# Nanobody replacements against a bacterial VOC domain-containing protein

The target was a bacterial VOC domain-containing protein: MMLNNVRIEARIPTQDLARARRWYAEKLGLEAVEERENGLRYEGASGVFCLYASAGASDGSFTQVAFYVDDLESTVAVLRSRGVVFEEYEGMRGGIMEIRGNYPSKGSGERAAWFRDSEGNLIGLGEVVP

The starting nanobody, numbered sequentially along its chain, was: EVKLVESGGGLVQPGGSLRLSCAASGRISSNRSDGWYRQTPGKQRDLVAGINPRGITKYGDSVKGRFTISRDNTKNTVYLQMNSLKPEDTAVYYCAALMIYGISRPPRPYWGQGTQVTVSS

Co-folded model of the target and the binder:
Amino acid sequence: MMLNNVRIEARIPTQDLARARRWYAEKLGLEAVEERENGLRYEGASGVFCLYASAGASDGSFTQVAFYVDDLESTVAVLRSRGVVFEEYEGMRGGIMEIRGNYPSKGSGERAAWFRDSEGNLIGLGEVVP
Amino acid sequence: EVKLVESGGGLVQPGGSLRLSCAASGRISSNRSDGWYRQTPGKQRDLVAGINPRGITKYGDSVKGRFTISRDNTKNTVYLQMNSLKPEDTAVYYCAALMIYGISRPPRPYWGQGTQVTVSS
């Protein structure tokens, strides 16, 4: 049995773990469920990620992780009210890009928005379009 | 990476026609917006024509009715048919493409190097 039947957990680099912990709590409403030396573990409905103290940083040219939500417009509005600054690209409406096509099991497309966390990681925020 | 190469520019008399082509190579997305822009010395690039992923077009006011943008997805090529050319259309014309790959990669614009169009008698 290869890696298709094991737990997968994402790692997200930070340069200042305490700053990142505060940012994720204040902006995204996320609290770590565990702490260990140089790491914070977070759990969502179906996924796990860890923030970790890292010597290196993302240049933000790619999406580090994506959060999928049921109502993208409402979520964008709430995050903006908390001070999250969304990336702007040509063709967006209200900070949201509509994208045709998706995985066959996920419907006809997706809608997406992007922002950077306190550490410069690019974060995707998405909604599946059935 | 995506590379855009313009062709079809040149010298033409007023009232004449030219057809610009923009061939795209590399990692092309079917969710792409394409456009033609033009620039005269000392000025910013102005939108001439655009075509979105669904094929909906838009035009700058000064070219409506005279210019037509089209796209051939099998050749990854975008065209600008320029009719009834005027001296005021003299400029360097650039093609641009916004590639939209999905949530994993933010949208990214690409530009060609430009092709000169000169309309004079």

All structures were computed rather than measured, so every effect on binding is a prediction.

Trial 1. G102→F + P106→I + P107→M, all in the nanobody's CDR3 loop, was predicted to be severely damaging. In the starting design, P106 had rested against target Y89 and L122, and P107 against target Y89, M97 and W114. The variant could not be placed reliably. Prolines restrict a backbone and glycine permits tight turns, so the replacements may have disrupted the loop's shape. The starting sequence remained the working design.

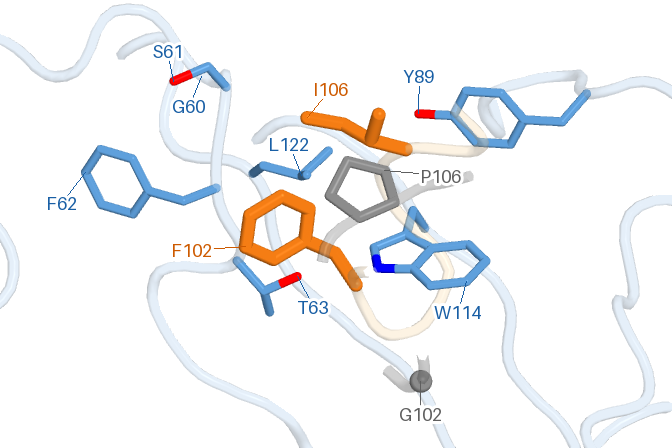
P106→I and G102→F are overlaid on the earlier pose near target F62, Y89, W114 and L122, with old side chains gray, new ones orange and target residues blue. Throughout, dashed lines are the polar contacts of just the one model drawn; only those that persist from model to model count as bonds in the text.

Trial 2. S29→T + S104→D + P109→R was predicted to stabilize the complex and became the working design. In CDR3, R109 formed a salt bridge with target E90, where proline had made no lasting contact. D104 kept serine's backbone hydrogen bonds to target T63, position 29 in CDR1 stayed off the interface, and binder I100 lost its contact with target I99. The new charge pair was a plausible source of the gain, although no replacement was tested alone.

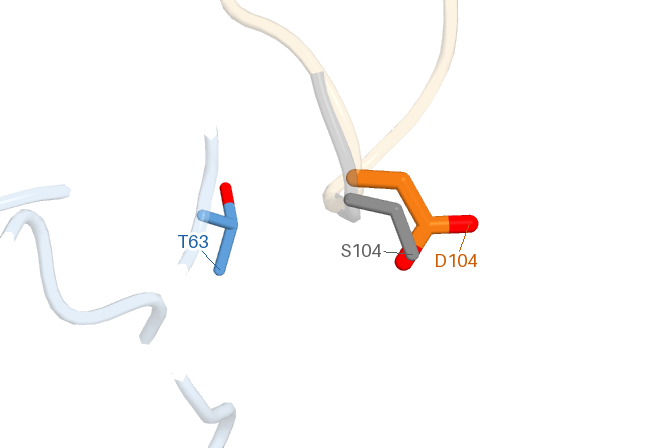
S104→D is shown beside target T63.

Trial 3. S30→D + D104→Q was predicted to diminish binding sharply. CDR1 position 30 lost a glancing contact with target R100, while Q104 preserved the backbone bonds to target T63 and binder I100 regained target I99. These small shifts did not explain so large a loss.

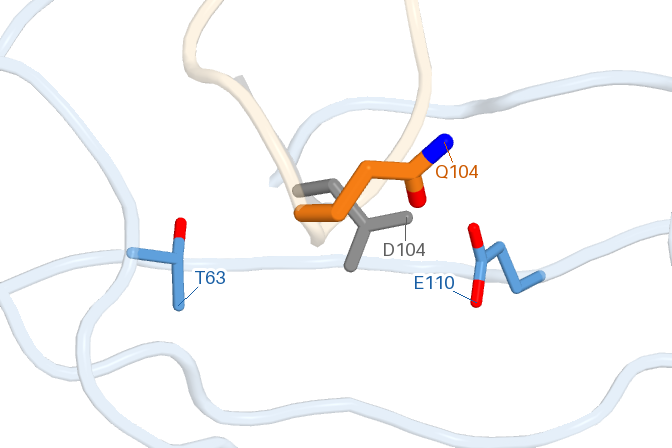
D104→Q is shown with target T63 and E110.

Trial 4. With G102→I + I103→K + P107→L, the nanobody was predicted to bind far worse. I103 of CDR3 had occupied a pocket lined by target A66, Y68, E110, A112, G124 and L125, with its backbone hydrogen-bonded to target T63, E110 and W114. No dependable pose emerged for the variant. Burying lysine's charge in this largely nonpolar pocket could be costly even with target E110 nearby, but the lost glycine and proline were also suspects.

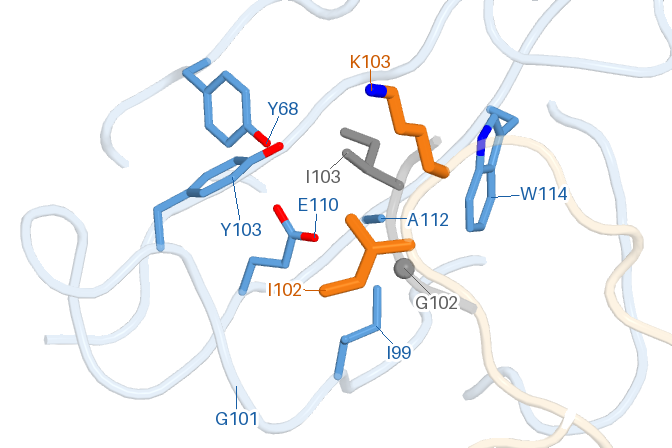
I103→K and G102→I are overlaid on the earlier pose among target Y68, I99, E110, A112 and W114.

Trial 5. S30→N + D104→Q was predicted to destabilize the complex greatly. Binder position 30 no longer grazed target R100, and its neighbor N31 stopped packing against that arginine. The backbone bonds from position 104 to target T63 survived. As in trial 3, removing S30 or exchanging D104 for a longer, neutral residue could have been responsible, and the two could not be separated.

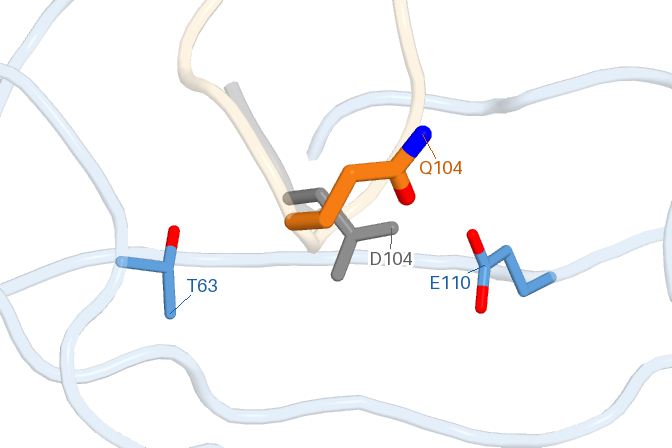
D104→Q appears next to target T63 and E110.

Trial 6. I103→M + R105→F + P106→L was predicted to be highly damaging. M103 stayed in the pocket and touched target W114, but lost isoleucine's packing against target A66, E110 and L125 and the backbone bond to E110. F105 reached target F62, and L106 added target E87 and W114 to proline's partners. Elsewhere, binder K58 formed a salt bridge with target E90. The added contacts did not rescue the design, suggesting that pocket fit or loop rigidity mattered more.

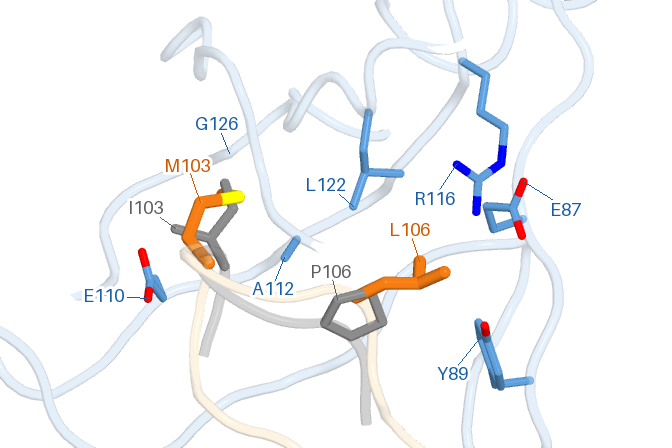
I103→M and P106→L are shown with target E87, Y89, E110, A112 and L122.

Trial 7. The combination I103→F + D104→S + P106→L was predicted to bind much worse. It had no trustworthy pose in which to examine new contacts. Serine at 104 had already supported the backbone bonds to target T63 in the starting design. Suspicion therefore fell more on fitting an aromatic ring into the isoleucine pocket, or on losing the proline beside target Y89 and L122.

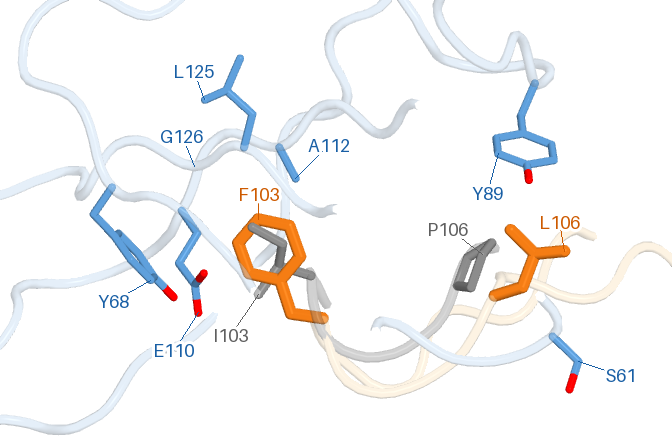
I103→F and P106→L are shown with target Y68, Y89, E110, A112 and L125.

Trial 8. I28→V + N31→D + K58→S + R109→S was predicted to boost binding, and all four replacements entered the working design. Like asparagine, D31 in CDR1 lay against target R100 and hydrogen-bonded to its backbone, and its negative charge may have suited that arginine. S109 exchanged the salt bridge to target E90 for a hydrogen bond, so that charge pair was dispensable here. Binder I100 again packed against target I99, while positions 28 in CDR1 and 58 in CDR2 made no persistent contact before or after. No single replacement could be credited.

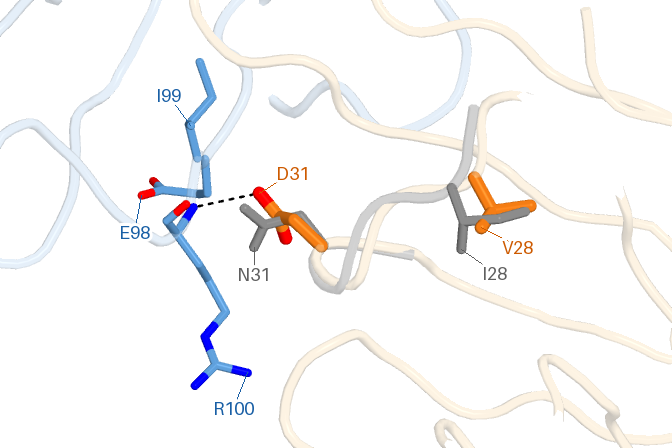
N31→D and I28→V are shown with target E98, I99 and R100.

Trial 9. T57→I + R108→Q was predicted to be advantageous and was carried into the working design. Neither position 57 in CDR2 nor position 108 in CDR3 held a steady contact with the target, with either the old or the new side chain. An indirect effect on loop shape or overall charge was possible, but the contacts offered no explanation.

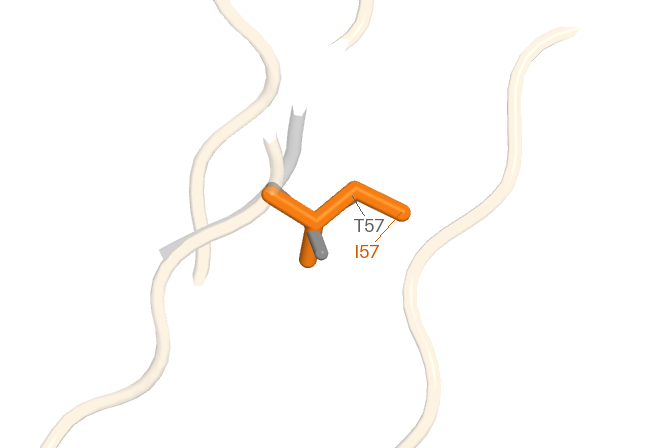
T57→I is shown with no target residue close enough to be drawn.

Trial 10. D31→M + P53→W + D104→N was predicted to diminish binding greatly. M31 lay against target I99 and R100 but lacked aspartate's hydrogen bond to the R100 backbone. In CDR2, W53 pressed on target R100, which proline had only brushed, and R54 gained a salt bridge with target E98. N104 kept the backbone bonds to target T63, while binder S109 lost its bond to target E90. The extra contacts may have been a poor exchange for the lost hydrogen bonds and negative charges.

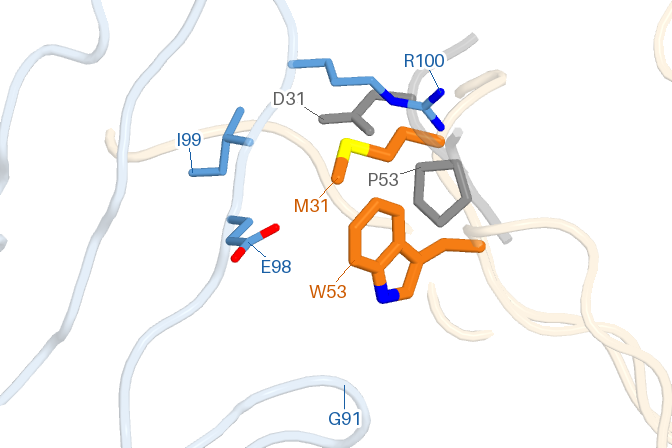
D31→M and P53→W are shown with target E98, I99 and R100.

Trial 11. I103→V + R105→L + P106→A was predicted to destabilize the complex severely. The variant found no convincing position on the target. Valine offered less bulk for the pocket around target Y68 and A112, and alanine offered less surface and rigidity than proline beside target Y89 and L122. Either could have loosened the loop's hold. R105 had only skimmed target T63 and W114, though a contribution from its loss could not be excluded.

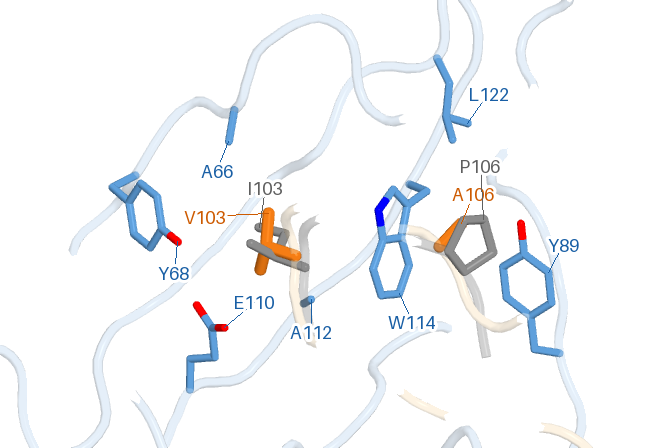
I103→V and P106→A are shown with target A66, Y68, Y89, A112, W114 and L122.

Trial 12. A nanobody carrying D31→Q + I100→L + I103→P was predicted to bind far worse. Previously, D31 had bonded to target R100 and I100 had covered target M97 and I99, but the new arrangement was too uncertain to read. Proline lacks a backbone amide hydrogen and constrains the chain, so it probably suited position 103 poorly, where the backbone had bonded to target T63, E110 and W114.

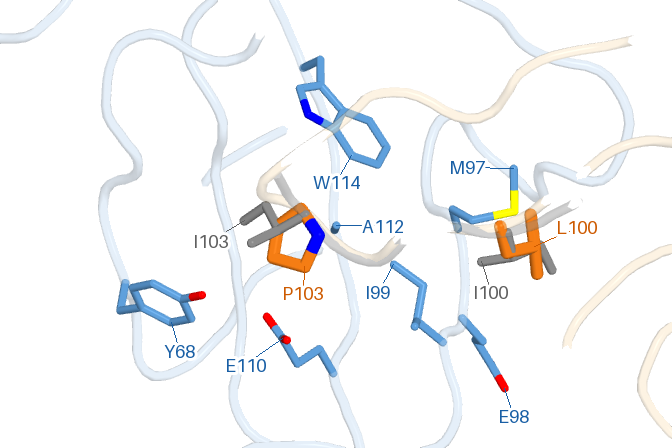
I103→P and I100→L are shown with target Y68, M97, I99, E110 and W114.

Trial 13. D104→N + P107→V was predicted to be very damaging. No reliable binding mode remained. Asparagine at 104 had preserved the pose and the bonds to target T63 in trial 10, although that design also fared badly. The loss of the pose thus pointed toward P107, whose ring may have both shaped the loop and fitted the hydrophobic patch of target Y89, M97 and W114.

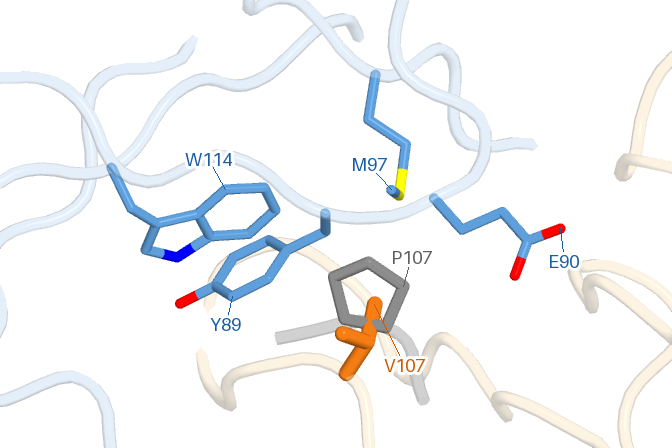
P107→V is shown with target Y89, E90, M97 and W114.

Trial 14. D31→E + G102→M + P106→V + P107→M was predicted to diminish binding steeply. The nanobody adopted a different pose, with V106 against target Y52 and M107 against target Q15, A53, S54 and A55, including a backbone bond to A53. Binder E31 and M102 had no lasting partners. The new contacts probably reflected a loop that no longer fitted its original site.

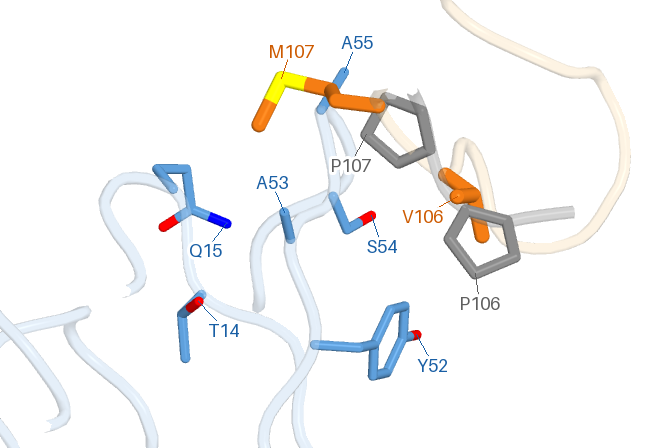
P107→M and P106→V are shown near target Q15, Y52, A53, S54 and A55, with the old binder overlaid on the new pose.

Trial 15. L98→I + G102→S + I103→V + R105→N, all in CDR3, was predicted to destabilize the complex strongly. Positions 98, 102 and 105 kept much the same contacts. V103 retained the backbone hydrogen bonds but no longer packed against target Y68 and W114. Binder D31 gained a salt bridge with target R100 and P106 reached target W114, without offsetting the loss. Valine is one carbon smaller than isoleucine, so an underfilled pocket was the most visible candidate cause.

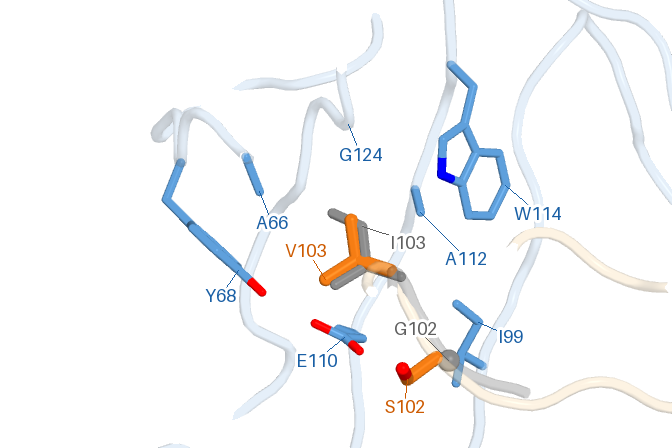
I103→V and G102→S are shown with target A66, Y68, I99, E110, A112 and W114.

Trial 16. With P53→I + I103→Q + P107→W, the design was predicted to bind much worse. Its placement on the target was unresolved. Glutamine would have brought a polar amide into the isoleucine pocket, and tryptophan may have been too large for proline's place against target Y89, M97 and W114. P53 had made only slight contact with target R100, making its replacement a less obvious cause.

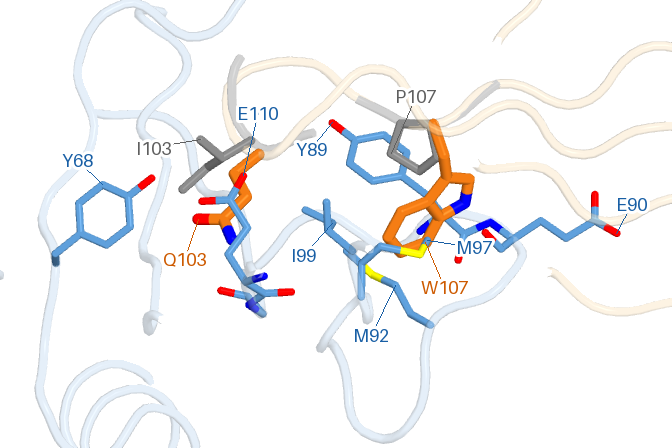
I103→Q and P107→W are overlaid on the earlier pose near target Y68, Y89, M97 and E110.

Trial 17. D31→E + G102→I + P107→M + S109→V was predicted to be severely damaging. No well-defined complex resulted. Valine could not supply serine's side-chain hydrogen bond to target E90, and isoleucine may have crowded the space by target I99, E110 and W114 where glycine had sat. However, every bulky replacement of G102 had come with a replacement of P107, so the need for glycine remained unproven.

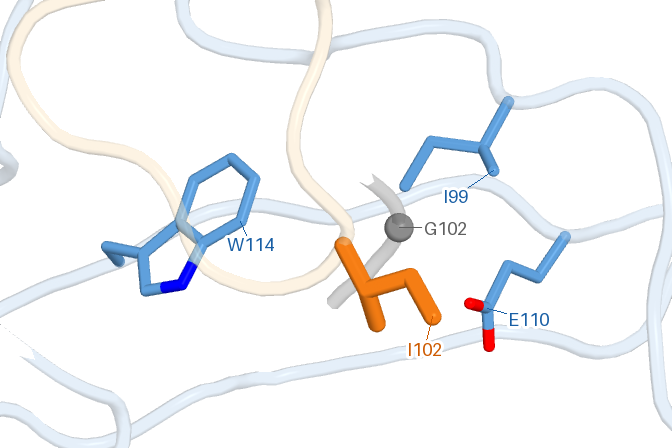
G102→I is overlaid on the earlier pose beside target I99, E110 and W114.

Trial 18. D104→S + P106→E + P107→L was predicted to diminish binding drastically. The variant could not be positioned with confidence. Both prolines had rested on the nonpolar surface around target Y89. Removing them probably made the loop more flexible, and glutamate would have put a charge beside target L122.

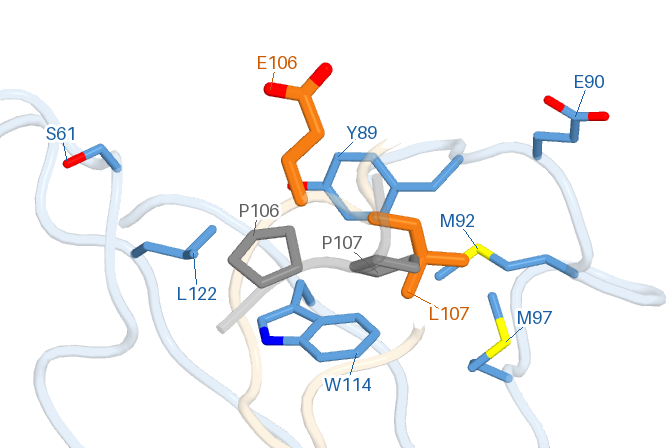
P107→L and P106→E are overlaid on the earlier pose near target Y89, M97, W114 and L122.

The best design overall was the working design from trial 9, which combined the results of trials 2, 8 and 9: EVKLVESGGGLVQPGGSLRLSCAASGRVTSDRSDGWYRQTPGKQRDLVAGINPRGIISYGDSVKGRFTISRDNTKNTVYLQMNSLKPEDTAVYYCAALMIYGIDRPPQSYWGQGTQVTVSS

It differed from the start by I28→V + S29→T + N31→D + T57→I + K58→S + S104→D + R108→Q + P109→S. It was predicted to bind far better than the starting nanobody, although confidence in its modeled interface was only moderate.

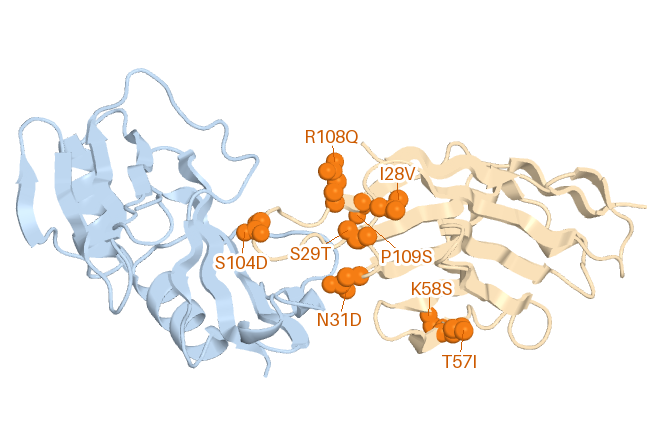
The whole final complex is shown with the target pale blue, the binder pale orange and the side chains that differ from the start as orange spheres.

For this target, the predictions favored an interface carried mainly by CDR3. They favored isoleucine at binder position 103, filling the pocket formed by target A66, Y68, E110, A112, W114 and G124. Prolines at 106 and 107 covered target Y89, M97, W114 and L122, and hydrophobic I100 lay against target M97 and I99. Every improved design kept these residues, along with a small G102 and with L98 against target E90.

Around that core, the predictions favored short polar side chains: aspartate at 31 beside target R100, aspartate at 104 where the backbone bonded to target T63, and a hydrogen-bond donor such as serine at 109 facing target E90. They disfavored designs that resized I103 or made it polar, replaced either proline, added bulk at 102, lengthened residue 31 or gave up D104. Because replacements always came in groups, these preferences were inferences. Together they favored preserving the CDR3 core and adjusting the residues around it.